# Mutating a nanobody against a DUF2267 domain-containing protein

The target is a DUF2267 domain-containing protein from Hyphomicrobiales, possibly just one domain of it: MAQLRMFAEEAPPPPAATVDPERVRRKLAAFLAEVRESGAQGLSLERRRLIETVVPQMTRWLPKDEAERTRKAFSEALAA

The starting binder is a 112-residue nanobody: EVQLVESGGGLVQAGGSLRLSCVASGITISDNIIAWYRQPPGNERDWVATINGDEPDYADSVKGRFTVSRDNAKNTLYLQMNSLEPEDTATYYCWDLDDEIWGQGTLVTVSS

A model of the two together, with the target as the first chain:
Amino acid sequence: MAQLRMFAEEAPPPPAATVDPERVRRKLAAFLAEVRESGAQGLSLERRRLIETVVPQMTRWLPKDEAERTRKAFSEALAA
Amino acid sequence: EVQLVESGGGLVQAGGSLRLSCVASGITISDNIIAWYRQPPGNERDWVATINGDEPDYADSVKGRFTVSRDNAKNTLYLQMNSLEPEDTATYYCWDLDDEIWGQGTLVTVSS
């Protein structure tokens, strides 16, 4: 029967957000501030590698649009 | 003091299985975000798996072969590795997001 609504109106399941997004945001913001303050050239190689290694995975815990903006911000900060 | 101690690594033939453990102290593993990374010889660390609340997440290269789980009573994170391949050879580390702490690593060598 015409319960198109059974398919189209169901909210998608929430993203994988059982992790507290605010905790992730604070940590990412701290990393980003560090990159911006030091500049890409001011970070040690080890510190830069750490940030480049963990940030992409950390953003997977954020909502999709926010994750994309965050990854872009890091890309820009590390290129500067 | 927060510590993560990995164990369970060793030498295994291709197609074999291993289970790694990461025992945490100084934090409660269920209240924290802890992930598995690996570093192949001569290469950089790569993400392997995370458990996010009740939802696991895996790198494409291990999906279907590796399973992450935890035992809260033992404060331990596990990585069950099946159908191992030589390219899985690496030192495996657990990583704590909030404290930015790595464990010492446990070596897995997969021979053909």

Every structure and binding outcome here comes from computation rather than measurement. Residues are numbered sequentially along each chain, not by an antibody scheme.

The site is mostly helical, bordered by a loop around target Val19. It mixes nonpolar residues, including Leu50, Val54, Met58 and Trp61, with the positively charged Arg23, Lys27, Arg47, Arg49 and Arg60. The nanobody's first two binding loops, CDR1 and CDR2, meet target Val19 and Trp61, while CDR3 reaches target Arg23, Lys27 and Met58. Framework aromatics cover target Leu50, Val54 and Gln57.

Each variant is built on the best design so far, initially the starting nanobody, and its mutations are carried forward only if predicted binding improves.

## Asn52Gly

Binder Asn52, in CDR2, hydrogen-bonds to the backbone of target Val19 and rests against Val19 and Trp61. Relative to the starting design, Asn52Gly seems to leave predicted complex formation about the same.

Gly52 only grazes the target, but binder Gly53 gains a backbone hydrogen bond to target Thr18, which may offset the lost contacts.

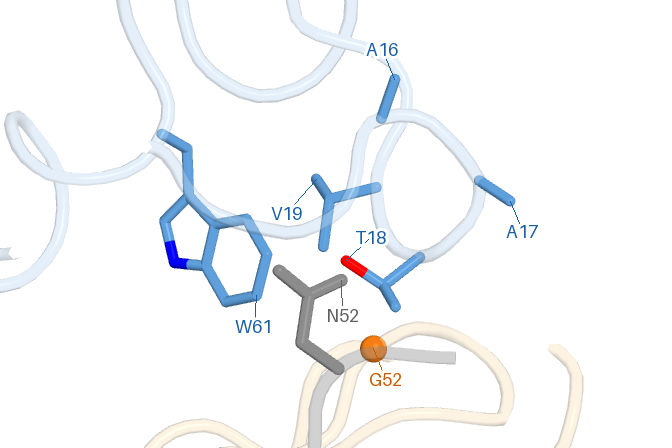
Asn52Gly near target Thr18, Val19 and Trp61, with the old side chain in gray, the new residue in orange and target residues in blue. Each close-up shows one of several predicted models, with close polar atoms joined by dashes; the description keeps to bonds found in a majority of the models.

## Ile33Trp

Binder Ile33, in CDR1, lies against target Val19 and Trp61. The modelled interaction of the Ile33Trp variant roughly keeps the strength of the best design so far.

The indole reaches target Val24, Gln57, Met58 and Trp61, but leaves Val19, and binder Asn52 loses its hydrogen bond there. Gains and losses plausibly cancel.

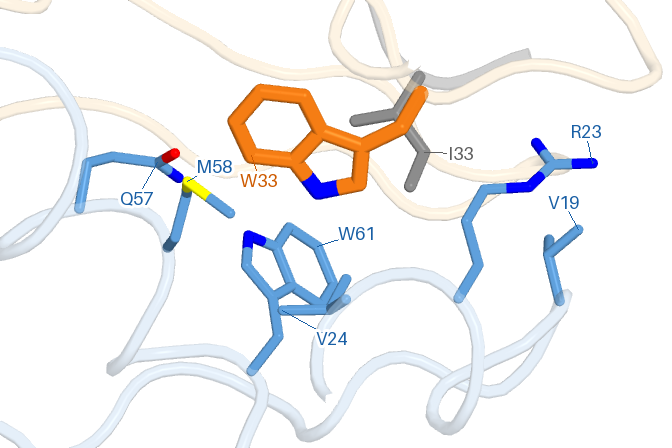
Ile33Trp among target Val19, Val24, Met58 and Trp61.

## Ile33Arg

Now consider Ile33Arg, which puts a charge where the isoleucine meets target Val19 and Trp61. It is predicted to hurt binding severely.

No reliable bound arrangement emerges, so new contacts cannot be assigned. Burying a positive charge in nonpolar surroundings near target Arg23 is probably costly.

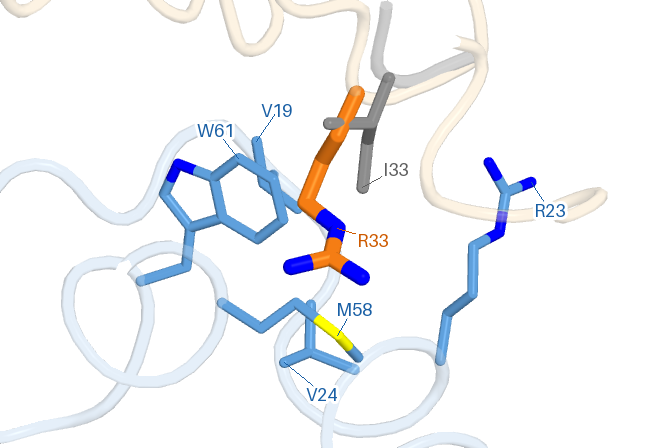
Ile33Arg overlaid on the earlier design's pose, with target Val19, Arg23 and Trp61.

## Tyr58Phe

Binder Tyr58, in CDR2, only brushes target Arg60, and Tyr58Phe removes its hydroxyl. This variant is expected to bind about as well as the best design so far.

Phe58 is just as peripheral, suggesting that the hydroxyl contributes little.

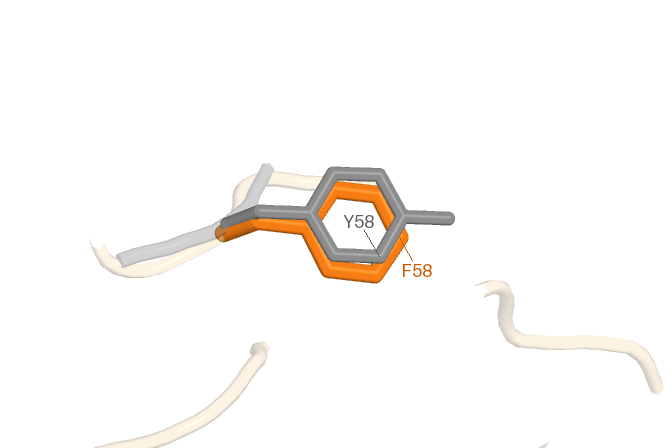
Tyr58Phe, with no target residue close enough to be drawn.

## Leu97Lys

Binder Leu97, in CDR3, nestles against target Lys27 and Met58. For the Leu97Lys variant, computed binding is far weaker than that of the best design so far.

The complex cannot be modelled with confidence. Likely causes are repulsion from target Lys27 and the cost of stripping water from a charge beside Met58.

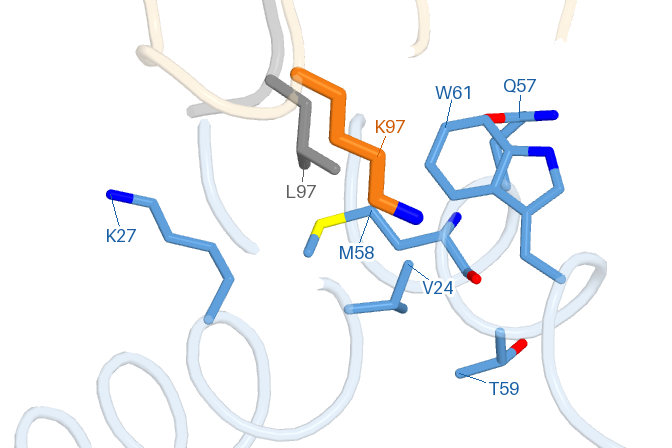
Leu97Lys overlaid on the earlier design's pose, with target Val24, Lys27 and Met58.

## Asn32His/Thr50Gln

Binder Asn32, in CDR1, skims target Arg23, while binder Thr50, in CDR2, hydrogen-bonds to target Gln57 and contacts Trp61. Relative to the best design so far, Asn32His/Thr50Gln is predicted to favor complex formation. Both mutations are carried forward.

His32 remains marginal, and Gln50 keeps the contact with target Trp61 without the hydrogen bond. These contacts do not explain the gain, and this variant alone cannot assign it to either mutation.

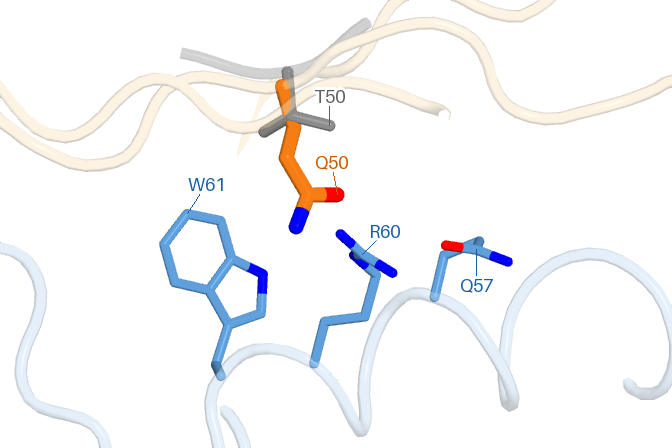
Thr50Gln beside target Gln57, Arg60 and Trp61.

## Gly53Gln

Binder Gly53, in CDR2, makes only faint contact with the target loop from Ala16 to Thr18. The modelled interaction of the Gly53Gln variant gains strength over the best design so far, and the mutation is kept.

The new side chain leans on target Trp61, and binder Asn52 gains a hydrogen bond to the same residue. Enclosing this tryptophan more fully probably helps.

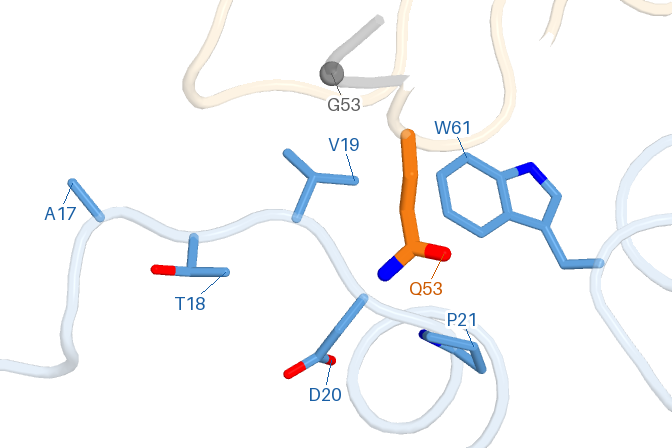
Gly53Gln with target Thr18, Val19, Pro21 and Trp61.

## Asp98Gln

Let's turn to Asp98Gln, which neutralizes a CDR3 residue that forms a salt bridge with target Arg23. It greatly weakens predicted binding.

Gln98 hardly reaches target Arg23 or Lys27, and binder Asn52 loses its hydrogen bond to target Trp61. A neutral amide apparently cannot replace a carboxylate on this positive patch.

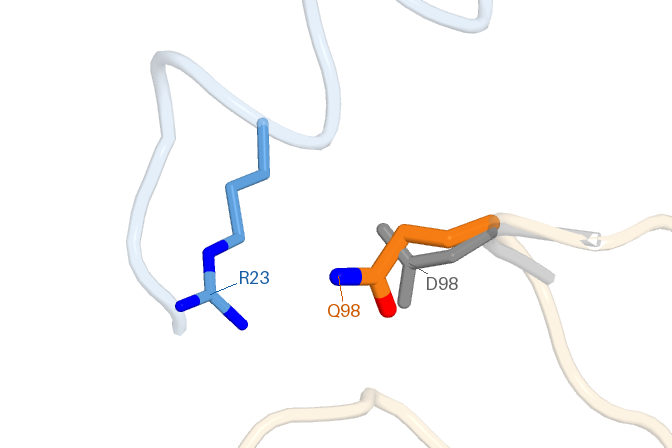
Asp98Gln beside target Arg23.

## Gln53Leu

Binder Gln53 rests on target Trp61, and Gln53Leu makes it nonpolar. The variant is expected to bind worse than the best design so far.

Leu53 retains target Trp61 and adds Pro21, so the contacts do not account for the decline. A polar tip may better suit a position that could be partly exposed to water.

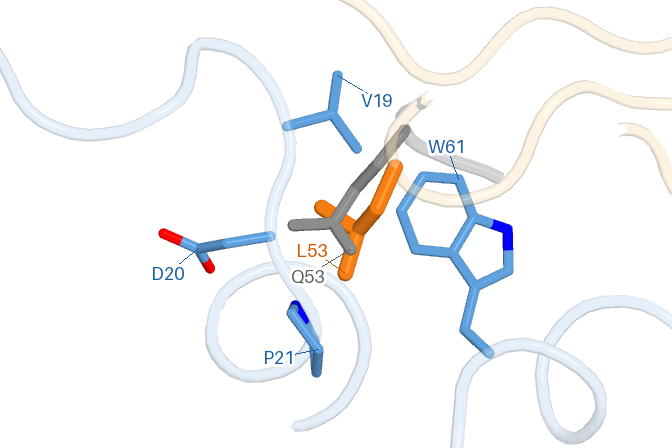
Gln53Leu near target Pro21 and Trp61.

## Tyr58Leu

Tyr58Leu removes the aromatic ring from a binder residue at the fringe of target Arg60. Its computed binding is on par with that of the best design so far, so tyrosine stays.

Leu58 remains at the fringe, while binder Ala35 gains contact with target Gln57. Together with Tyr58Phe, this suggests that the interface depends little on this side chain.

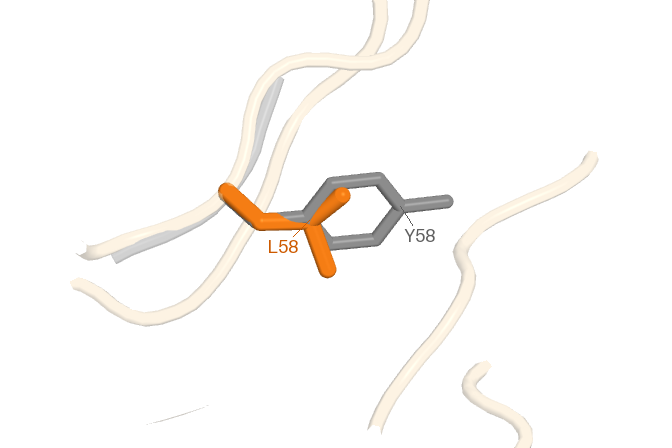
Tyr58Leu, with no target residue within drawing range.

## Asp57Glu

Binder Asp57, in CDR2, forms a salt bridge with target Arg60, and glutamate extends its reach by one carbon. Relative to the best design so far, Asp57Glu is predicted to strongly disfavor complex formation.

The salt bridge survives. Elsewhere, binder Leu97 loses target Phe31 and binder Trp102 gains target Val54. These changes hardly explain so large a drop, though the longer side chain may shift how the nanobody sits.

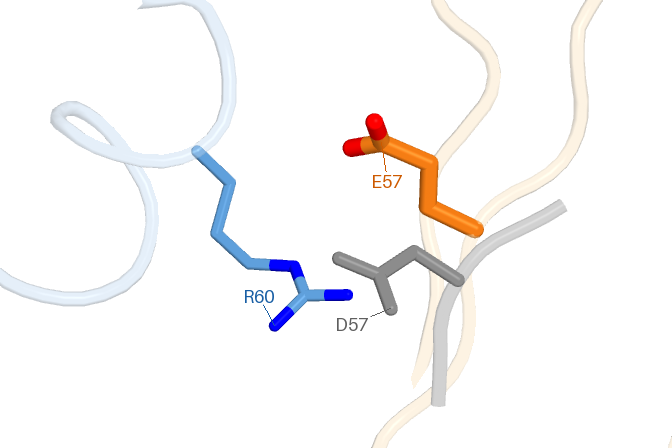
Asp57Glu beside target Arg60.

## Leu97Arg

Binder Leu97 now touches target Phe31 as well as Lys27 and Met58. The modelled interaction of the Leu97Arg variant loses a great deal of strength against the best design so far.

As with lysine, no trustworthy placement on the target is found. Both results suggest that this largely nonpolar spot beside target Lys27 rejects positive charge.

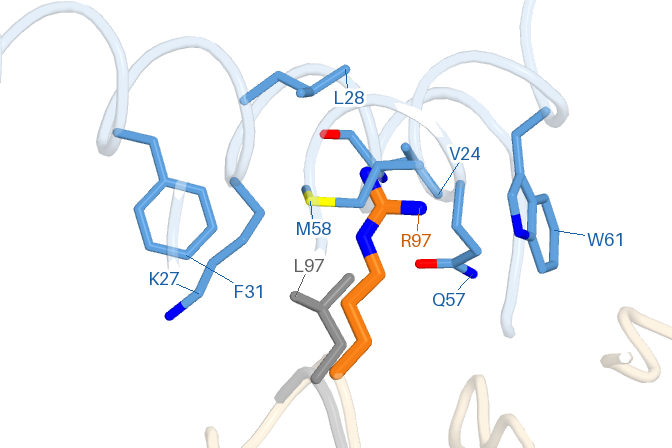
Leu97Arg overlaid on the earlier design's pose, with target Lys27, Phe31 and Met58.

## Asp57Ser

Take Asp57Ser, which replaces the acidic partner of target Arg60 with a small neutral residue. It is predicted to hurt binding badly.

Ser57 scarcely meets the arginine, and a new hydrogen bond from binder Gln53 to the backbone of target Val19 does not compensate. Given the glutamate result, both the charge and the length of aspartate appear to matter.

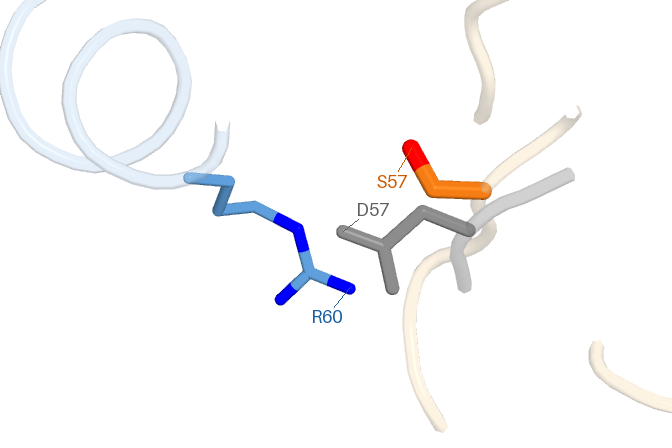
Asp57Ser beside target Arg60.

## Asn52Ile

Binder Asn52 now lies against target Trp61 and hydrogen-bonds to it. The Asn52Ile variant is expected to bind far better, and it becomes the best design so far.

Ile52 presses against target Arg60 and Trp61. Binder Gln50 takes up a hydrogen bond to that tryptophan, and binder Ala35 meets target Gln57. The branched hydrocarbon probably covers the indole and the arginine's stalk while its neighbor supplies the polar partner. Glycine, tried earlier, offers no such cover.

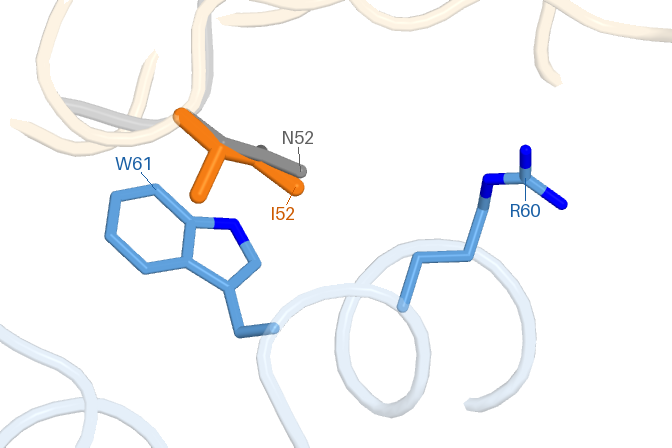
Asn52Ile with target Arg60 and Trp61.

## Gln50Trp

Binder Gln50 now sits against target Gln57 and hydrogen-bonds to its backbone, its side chain and Trp61. For the Gln50Trp variant, computed binding is much weaker than that of the best design so far.

Trp50 contacts target Met58 and Trp61 but makes none of those bonds. Binder Ala35 loses its contact with target Gln57, binder Tyr37 its hydrogen bond to that residue, and binder Ile52 its contact with target Arg60. Added bulk seems a poor trade for this polar network.

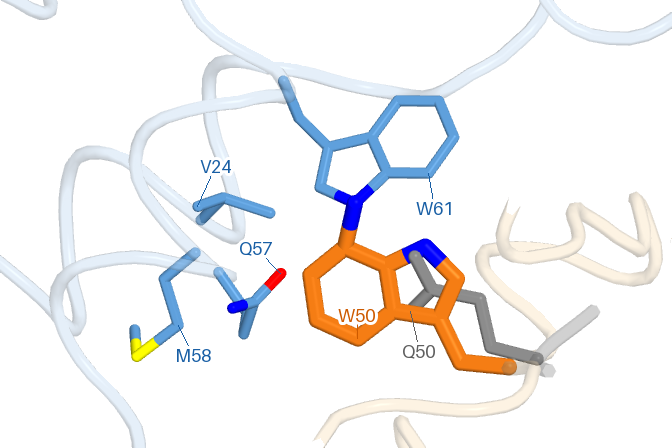
Gln50Trp among target Val24, Gln57, Met58 and Trp61.

## Ser30Asn/Leu97Met

Binder Ser30, in CDR1, lightly touches target Ala17 and Val19, while binder Leu97 fits against target Lys27, Phe31 and Met58. Relative to the best design so far, Ser30Asn/Leu97Met seems to leave predicted complex formation largely unaffected. Neither mutation is kept.

Asn30 stays peripheral, and Met97 trades target Phe31 for Val24. Binder Ile33, Gln53 and Trp102 add contacts with target Val24, Pro21 and Val54, respectively. Methionine is plausibly tolerated because it is also nonpolar, though the two mutations could mask each other.

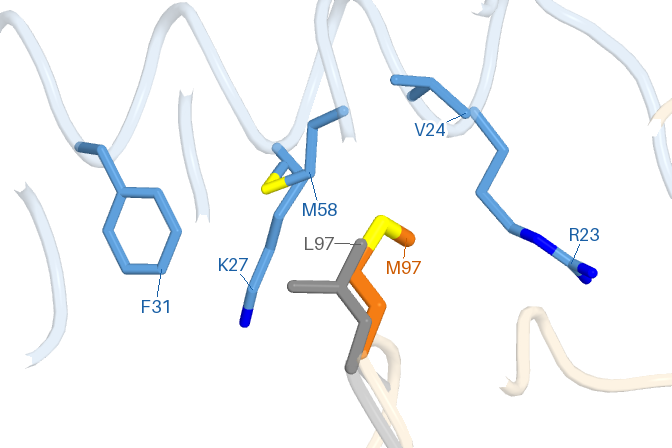
Leu97Met among target Val24, Lys27, Phe31 and Met58.

## Gln50Thr

Gln50Thr restores the binder's original residue where glutamine links target Gln57 and Trp61. The modelled interaction loses much of its strength against the best design so far.

Thr50 only grazes target Gln57, and binder Ala35 and Tyr37 lose their hold on it too. Threonine is probably too short to sustain the network. Because binder His32 is unchanged, this variant isolates the value of Gln50 in the current design.

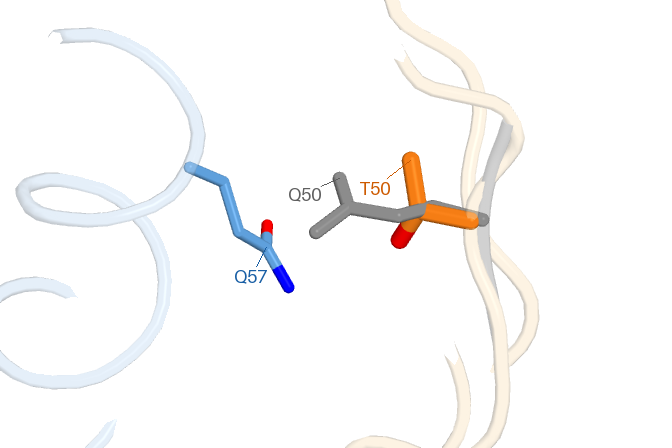
Gln50Thr beside target Gln57.

## Ile33Phe

Let's look at Ile33Phe, which places a flat ring where the binder's isoleucine meets target Val19 and Trp61. It sharply reduces predicted binding.

Phe33 keeps both contacts and adds target Val24. However, binder Ala35 loses target Gln57, binder Tyr37 loses target Val54, and the backbone of binder Tyr58 loses a hydrogen bond to target Arg60. The larger tryptophan is tolerated in the starting design, so size alone is an unlikely cause. The remodelled interface may have less freedom to adjust around a ring.

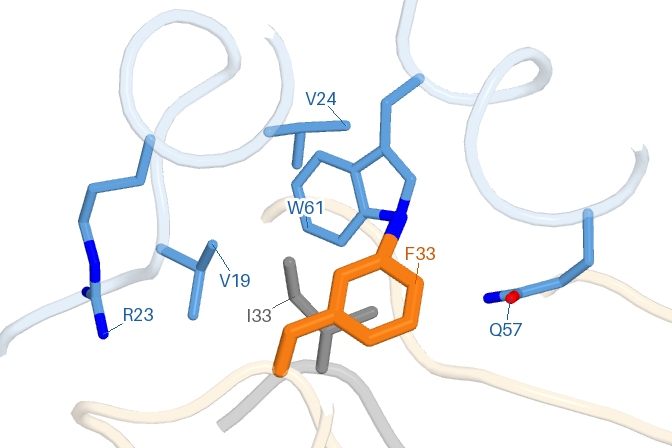
Ile33Phe among target Val19, Val24 and Trp61.

## The resulting design

The best design overall carries Asn32His/Thr50Gln/Asn52Ile/Gly53Gln. Its interface is modelled with confidence, and it is predicted to bind far better than the starting nanobody.

Its sequence is: EVQLVESGGGLVQAGGSLRLSCVASGITISDHIIAWYRQPPGNERDWVAQIIQDEPDYADSVKGRFTVSRDNAKNTLYLQMNSLEPEDTATYYCWDLDDEIWGQGTLVTVSS

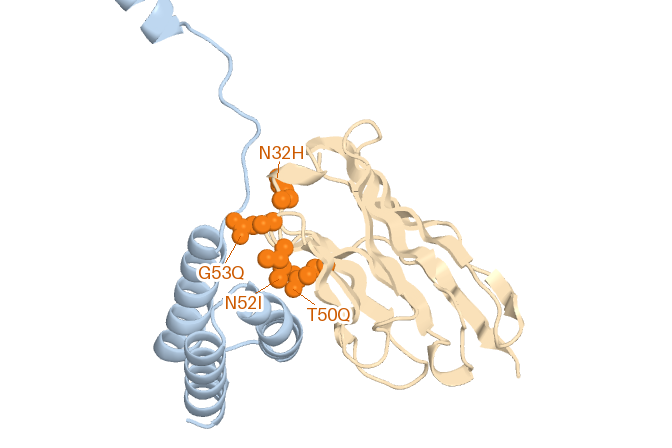
The whole final complex, with the target in pale blue, the binder in pale orange and side chains that differ from the start as orange spheres.

## What this target wants from a binder

The predictions favor a CDR2 that surrounds target Gln57, Arg60 and Trp61 with mixed chemistry. Binder Gln50 supplies hydrogen bonds, Ile52 supplies nonpolar cover, and Gln53 does better than glycine or leucine. They also favor binder Asp57 opposite target Arg60 and binder Asp98 opposite target Arg23, with aliphatic side chains at binder positions 33 and 97.

Binder Tyr37, Trp47, Trp95 and Trp102 provide aromatic contacts, and binder Glu100 pairs with target Lys27 and Arg47, although no variant tests them. Binder position 58 accepts phenylalanine or leucine, and the contribution of binder His32 remains unknown.

On the binder, the predictions argue against positive charge at 33 or 97, neutralizing either aspartate, lengthening Asp57, and, once CDR2 is remodelled, threonine or tryptophan at 50 or phenylalanine at 33. A new contact is most promising when it leaves the surrounding hydrogen bonds and packing intact.